Side-chain swaps in a nanobody against a bacterial tRNA methyltransferase

The target is a putative bacterial tRNA (cytidine(34)-2'-O)-methyltransferase, with the sequence: MNPPPQPCFNIVLVAPEIPQNTGSIGRLCVCVDAALHLIKPLGFSLDEAHLRRAGLDYWPYLNWSLYENWNDFLARNNNPENMIFCSTKTTQNLYECTLRPGDWLVFGNEGHGLPPDFYEKYADKLFTIPMPGQHARSHNLANAVSIALYEGLRQMYWSKVL

The starting nanobody, numbered sequentially along its chain rather than by an antibody scheme, is: QVQLQESGGGLVQPGGSLRLSCAASGDVFRIVLMGWYRQSPGKQRELVATIGKRGVTGHVYSVKGRFTISRENAKNAWYLQMNSLKPEDTGVYYCHALADDYGESWGQGTQVTVSS

In silico complex, binder last:
């Protein structure tokens, strides 16, 4: 098996609000060598003391970047074309998507989801994670990232399962 | 502030058709995403179809090929054409709008009943 490209995926969090979710996602990214991209405004501080109080001792090993806004993110990454966007307000499910190494998996924040203008700007790049439970409303952000990231890994390494 | 009003629901036989309409008023120029949801008895409200400002549509698998969402910008309205209706399509149908300030608006719901 060839080693995965680095990073295997790019995880993009737009204006994340809850440090524990970002912390869990950061740990996940270290575990699989994914890159983490954080787009301001953040609902928490990234100073080292605050991160340590949140239990993020892996942070020095994390491949992460911080951006002032969406346009800054696009400019510094040469306008990535292989982005997909997670939302409950779309009909294409995750398992219908083809996920390729180095793809950009974009997630909205805990309170509001994706910026509303993304639904027009990126209308053809949206996906949802199915929720078959009778009382489901949305996945927790860290859980959504974990599900999407591991579907991408499954496609890269284990696509002949089922 | 966006206000939504549905119409067009009713009782139909299996295989029949209905056309639901949603009329929007208020700050309609702020709407960036329009849609239809439905709620069957004992279940939560689920997405059926979406249409964006530039006309890009999406339909859930269970209605693809039978239902078509469309919009009429001049009237600030969007529609759900429902063909080949099945008993499992029974439920209350709600129109939905997402505004550019994260505001979401819902209609009051219109009942669709498919039975012989």
């Amino acid at each position: 098996m060839n080693p995965p490209p680095q990073p295997c995926f790019n995880i993009v969090l737009v204006a994340p609000e809850i440090p524990q979710n970002t912390g869990s996602i950061g740990r996940l990214c270290v575990c699989v060598d994914a890159a983490l991209h954080l787009i301001k405004p953040l609902g928490f501080s990234l100073d080292e003391a605050h991160l340590r109080r949140a239990g993020l001792d892996y942070w020095p090993y994390l491949n992460w970047s911080l951006y002032e806004n969406w346009n800054d993110f696009l400019a510094r990454n040469n306008n990535p074309e292989n982005m997909i966007f997670c939302s409950t307000k779309t009909t294409q499910n995750l398992y219908e998507c083809t996920l390729r190494p180095g793809d950009w998996l974009v997630f909205g924040n805990e309170g509001h989801g994706l910026p509303p203008d993304f639904y027009e700007k990126y209308a053809d790049k949206l996906f949802t994670i199915p929720m078959p439970g009778q009382h489901a409303r949305s996945h927790n952000l860290a859980n959504a990232v974990s599900i999407a990231l591991y579907e991408g890994l499954r496609q890269m390494y284990w696509s002949k399962v089922l | 502030q966006v206000q939504l009003q549905e119409s067009g629901g009713g009782l139909v036989q299996p295989g029949g058709s209905l056309r639901l309409s949603c009329a929007a008023s208020g700050d309609v120029f702020r709407i960036v995403l329009m849609g239809w949801y439905r709620q069957s008895p004992g279940k939560q409200r689920e997405l059926v179809a979406t249409i964006g400002k530039r006309g890009v549509t999406g339909h859930v698998y269970s209605v693809k090929g039978r239902f078509t969402i469309s919009r009429e910008n001049a009237k600030n309205a969007w529609y759900l054409q429902m063909n080949s209706l099945k008993p499992e399509d029974t439920g209350v149908y709600y129109c939905h709008a997402l505004a550019d300030d994260y505001g979401e608006s819902w209609g009051q719901g219109t009942q669709v009943t498919v039975s012989s």

All structures and binding effects described here are computed estimates, and experiments would be needed to confirm them.

The first step swaps Leu98 to Phe in the nanobody's CDR3, where the leucine rests against Lys89, Pro116 and Tyr119 of the target. Predicted binding is stronger, and this variant becomes the baseline. Phenylalanine keeps the same partners, although elsewhere the binder's Gln44 loses its hydrogen bond to the backbone of target His135, and the binder's His96 loses contact with Lys89. A proline ring, a tyrosine ring and the hydrocarbon stem of a lysine together offer a largely nonpolar surface, which a broad, flat ring probably covers better than leucine does.

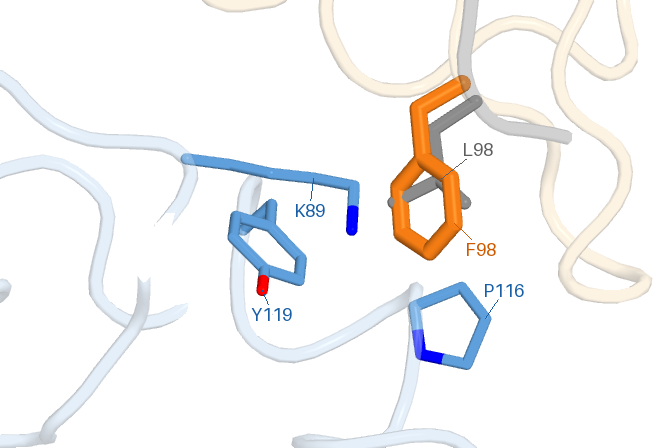
Leu98 to Phe beside target Lys89, Pro116 and Tyr119, with the old side chain in gray, the new one in orange and the target's residues in blue. Only one of the repeated predictions is pictured each time, with dashes for its possible hydrogen bonds; a bond that most other predictions lack is treated as absent in the text.

The next step, made with Phe98 in place, changes Val32 to Tyr in CDR1. The valine lies against Pro116, in a helix of the target. The result is a large predicted loss, and valine stays. Tyrosine still meets Pro116 and also extends to target Asp117 and Glu120, so reaching more of the target is not in itself an advantage. A likely explanation is that the bulky ring crowds the helix and shields acidic groups from water without giving them a good partner in return.

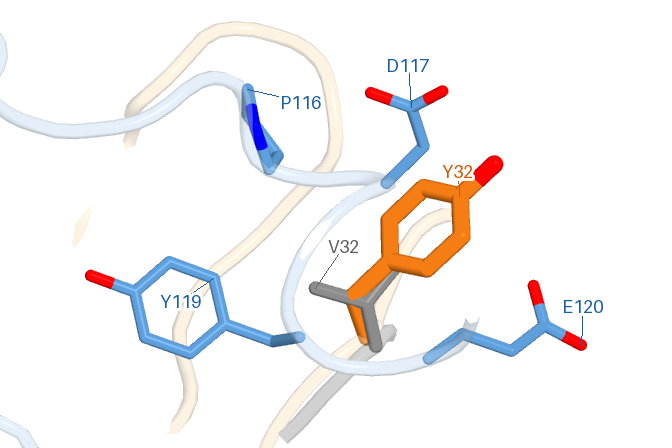
Val32 to Tyr, shown with target Pro116, Asp117, Tyr119 and Glu120.

In CDR3, the binder's Tyr102 lies across target His112, Pro115 and Pro116. Swapping Tyr102 to Glu makes predicted affinity much lower, and the baseline is unchanged. The glutamate forms a hydrogen bond to His112 and remains in contact with that residue and Pro116, but it no longer reaches Pro115. Aromatic rings sit well against prolines, whereas a carboxylate is costly to remove from water. The new hydrogen bond appears to be poor compensation for the missing ring.

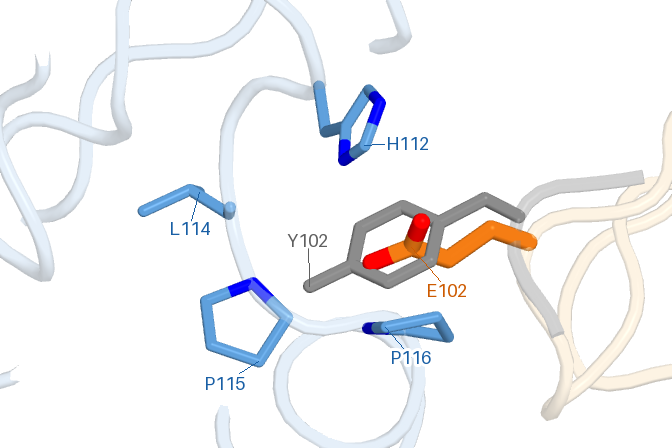
Tyr102 to Glu, shown with target His112, Leu114, Pro115 and Pro116.

Returning to position 98, the following step swaps Phe98 to Tyr, adding a hydroxyl to the ring that contacts target Lys89, Pro116 and Tyr119. Predicted binding is weaker than for the baseline, so phenylalanine is retained. The tyrosine has the same partners, and the contacts alone do not explain the difference. Its hydroxyl makes no hydrogen bond to the target, however, and may be an unsatisfied polar group in a snug space. Taken with the leucine comparison, this suggests a preference for a ring that is wholly nonpolar.

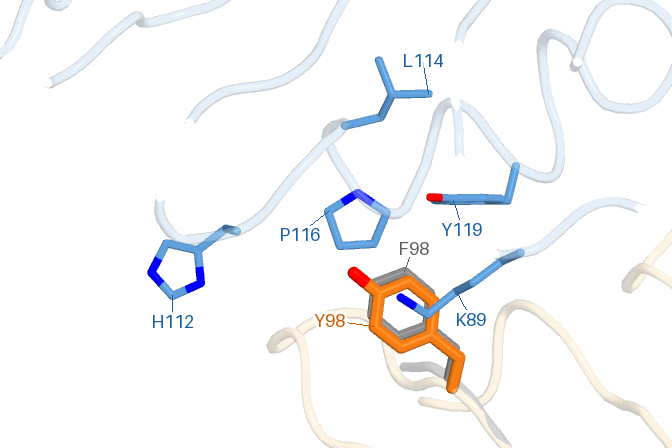
Phe98 to Tyr, shown with target Lys89, His112, Leu114, Pro116 and Tyr119.

The binder's Glu104, also in CDR3, forms a salt bridge with target Lys89. When the swap is Glu104 to Val, predicted affinity falls sharply, and the variant is set aside. The nanobody can no longer be placed on the target with confidence, so no new contacts can be described. Valine is short and uncharged and cannot pair with the lysine's amino group. The salt bridge plausibly helps to anchor CDR3 by balancing the charge of a lysine that is otherwise approached by nonpolar binder side chains.

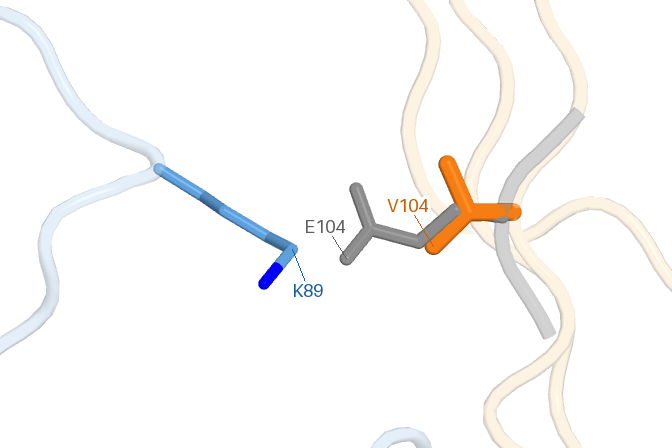
Glu104 to Val, shown with target Lys89.

Moving to CDR2, the next step swaps His59 to Tyr. The histidine residue makes a hydrogen bond through its backbone to Thr91, in a loop of the target. There is no appreciable change in predicted binding, and the baseline keeps histidine. Tyr59 makes the same backbone bond and adds nothing further. Because the interaction belongs to the main chain, it is probably indifferent to which of these rings is attached.

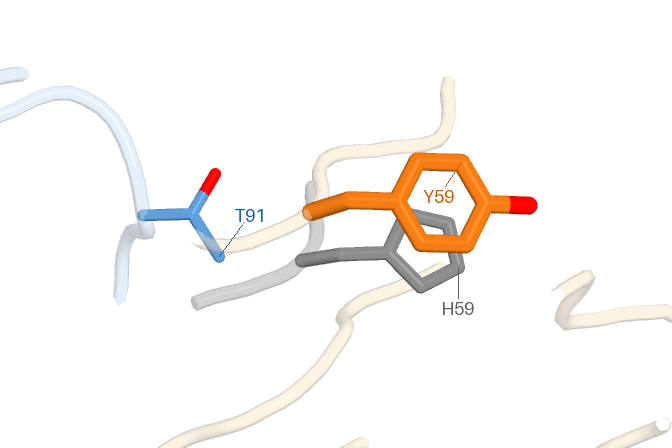
His59 to Tyr, shown with target Thr91.

The neighboring binder residue, Gly58, only grazes target Thr91. Changing Gly58 to Asn gives much weaker predicted binding, and the swap is not carried forward. Asparagine makes fuller contact with Thr91 but forms no hydrogen bond to it. Space may be limited here, so that a side chain of this size, ending in a polar amide, disturbs the fit of CDR2 against the target loop.

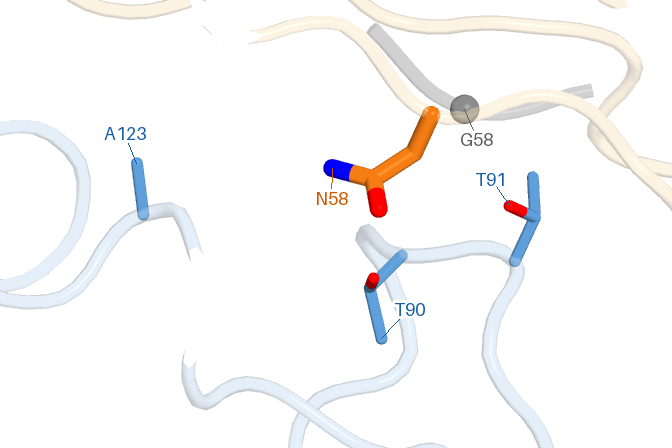
Gly58 to Asn, shown with target Thr90, Thr91 and Ala123.

Another step at position 102 swaps Tyr102 to Leu, placing an aliphatic side chain where the ring contacts target His112, Pro115 and Pro116. A large predicted loss follows, and tyrosine remains. The computed complex has no reliable binding orientation, which leaves the leucine's contacts unknown. Since neither glutamate nor leucine can stand in for tyrosine, the requirement seems to be more specific than avoiding charge. The flat shape of the ring probably matters for lying along the histidine and prolines.

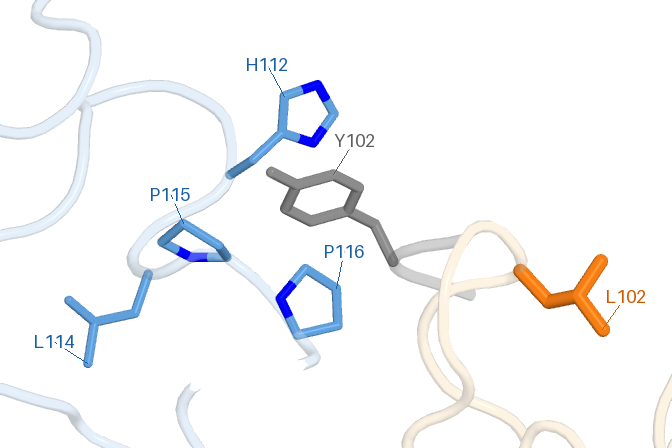
Tyr102 to Leu, with the variant laid onto the earlier design's pose beside target His112, Leu114, Pro115 and Pro116.

Asp100 of the binder's CDR3 has only a glancing contact with target Pro116. With the swap of Asp100 to Ile, predicted affinity is far lower, so the baseline stands. This variant also lacks a dependable placement on the target. The aspartate's faint contact does not account for so large an effect. Aspartate often supports turns, whereas isoleucine, branched at its beta carbon, prefers an extended backbone, so the swap may alter the shape of the loop that carries Phe98 and Tyr102.

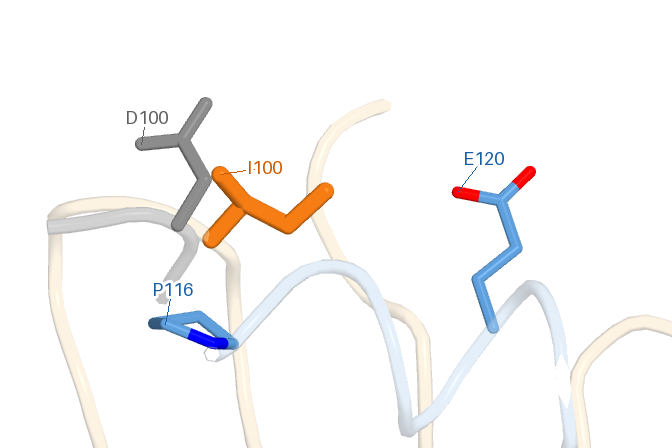
Asp100 to Ile, shown with target Pro116 and Glu120.

The same position is then changed from Asp100 to Val, again replacing the residue that brushes target Pro116. Predicted binding is weaker, though by less than with isoleucine, and aspartate is kept. Valine touches Pro116 just as lightly, so its nonpolar surface finds little to cover. Both replacements are beta-branched and remove a charge. Their shared direction fits a role for aspartate in shaping or solvating the loop, although the contacts cannot establish this.

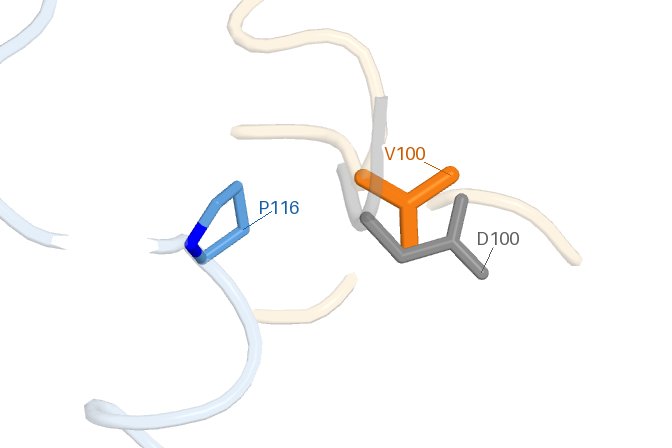
Asp100 to Val, shown with target Pro116.

Back in CDR2, a step swaps Gly52 to Thr, at a position where the glycine makes no consistent contact with the target. Predicted affinity is higher, and Thr52 joins Phe98 in the new baseline. The threonine forms a hydrogen bond to Glu120 in the target helix, and the backbones of binder residues Lys53 and Arg54 gain hydrogen bonds to the same glutamate. A carboxylate can accept several such bonds at once. The small hydroxyl-bearing side chain probably contributes directly while also steadying the loop, so that the neighboring backbone amides face the acid.

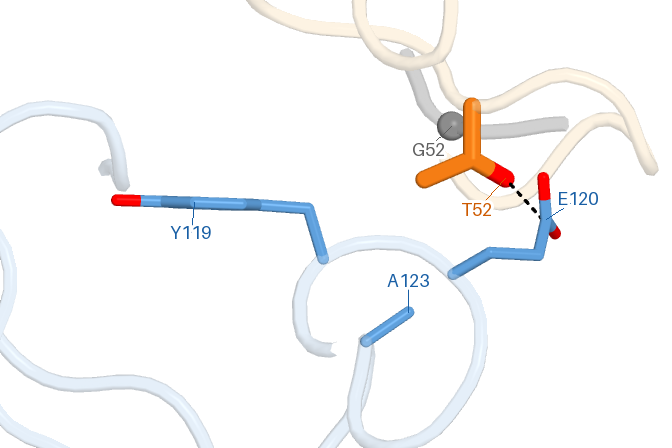
Gly52 to Thr, shown with target Tyr119, Glu120 and Ala123.

From this baseline, the next swap is Ala99 to Gly in CDR3, where the alanine is only marginally in contact with target Pro116. Predicted binding is essentially the same, and alanine is left in place. Glycine keeps the marginal contact. Elsewhere, the binder's framework residue Gln44 gains a hydrogen bond to the backbone of target Gly133 and loses contact with His135. The methyl group at position 99 seems to contribute little, and the shift around Gln44 brings no evident net benefit.

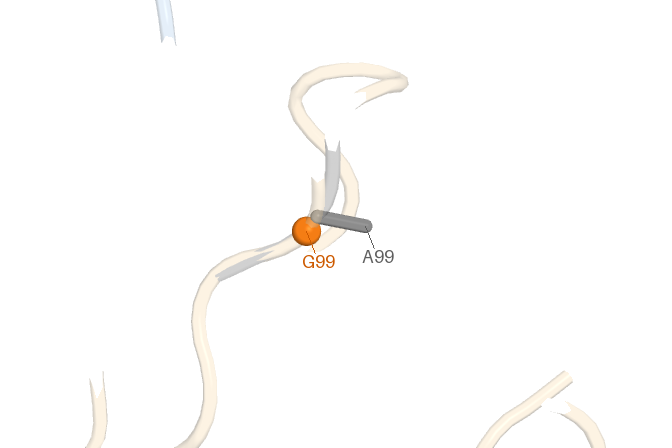
Ala99 to Gly, with no target residue close enough to be drawn.

Swapping Tyr102 to Gly removes the binder side chain that covers target His112, Pro115 and Pro116. The outcome is a predicted loss, and the baseline retains tyrosine. Glycine keeps only a faint contact with Pro116, leaving His112 and Pro115 uncovered. The loss is milder than with glutamate or leucine, perhaps because an empty space is less disruptive than an ill-fitting side chain. That comparison is uncertain, since those swaps were made before Thr52 was present.

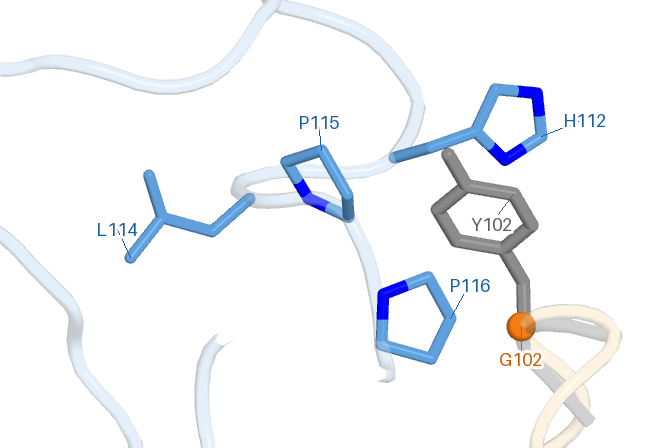
Tyr102 to Gly, shown with target His112, Leu114, Pro115 and Pro116.

The binder's Lys53, in CDR2, hydrogen-bonds through its backbone to target Glu120. Changing Lys53 to Gly leaves predicted affinity about level, and the swap is not adopted. Glycine preserves the backbone bond. A lysine near a glutamate might look like an important charge pair, but here the useful part of the residue appears to be its main chain, as at position 59.

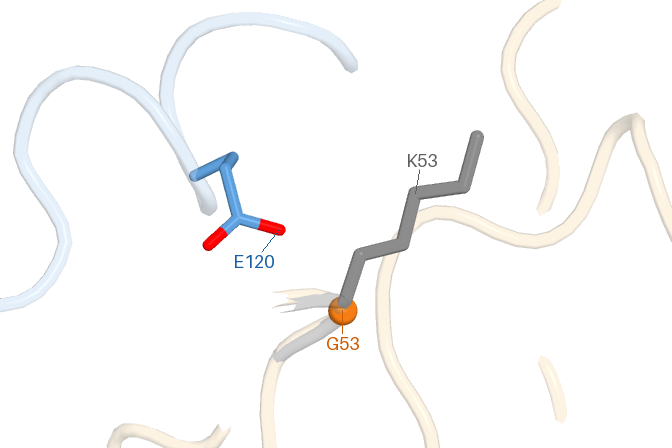
Lys53 to Gly, shown with target Glu120.

A further step swaps Gly58 to Ala, at the CDR2 position that skims target Thr91. Neither a predicted gain nor a loss is apparent, so glycine stays. Alanine touches Thr91 just as faintly. Its tolerance suggests that glycine's special backbone flexibility is not required, and that the difficulty with asparagine arises from its greater size or its polarity.

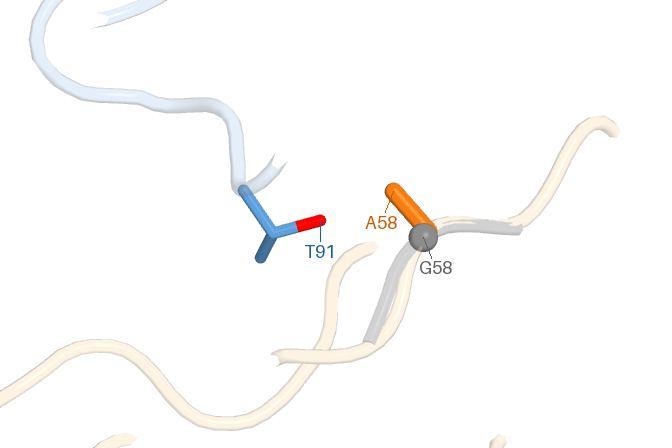
Gly58 to Ala, shown with target Thr91.

The best design overall carries Leu98 to Phe and Gly52 to Thr. Its predicted binding is much stronger than that of the starting nanobody, and its modelled interface is of moderate confidence. Its sequence is: QVQLQESGGGLVQPGGSLRLSCAASGDVFRIVLMGWYRQSPGKQRELVATITKRGVTGHVYSVKGRFTISRENAKNAWYLQMNSLKPEDTGVYYCHAFADDYGESWGQGTQVTVSS

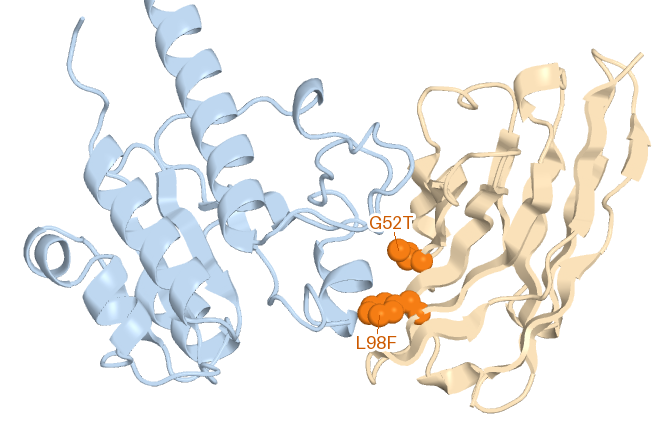
The whole final complex, with the target in pale blue, the binder in pale orange and the side chains that differ from the start as orange spheres.

The predictions favor a binder that covers the target's nonpolar surface with well-fitted rings and supplies partners for the charges beside it. Phenylalanine suits binder position 98, against target Lys89, Pro116 and Tyr119, and tyrosine suits position 102, along His112, Pro115 and Pro116. Target Lys89 is best met by an acid, as at binder position 104. Target Glu120 favors a small hydrogen-bond donor at position 52, supported in the final model by the backbones of residues 53 and 54 and by a salt bridge from Arg54. The binder's Leu33, Gln44, Leu47, Val56, Val60 and His96 also contact the target, but their preferences are untested.

Binder positions 53, 59 and 99 tolerate the swaps tried, with no predicted benefit. Elsewhere the predictions favor a compact side chain at 32, glycine or alanine at 58, and aspartate at 100. They argue against adding bulk at 32 or 58, placing beta-branched nonpolar residues at 100, adding a hydroxyl to the ring at 98, and giving up either the ring at 102 or the charge at 104.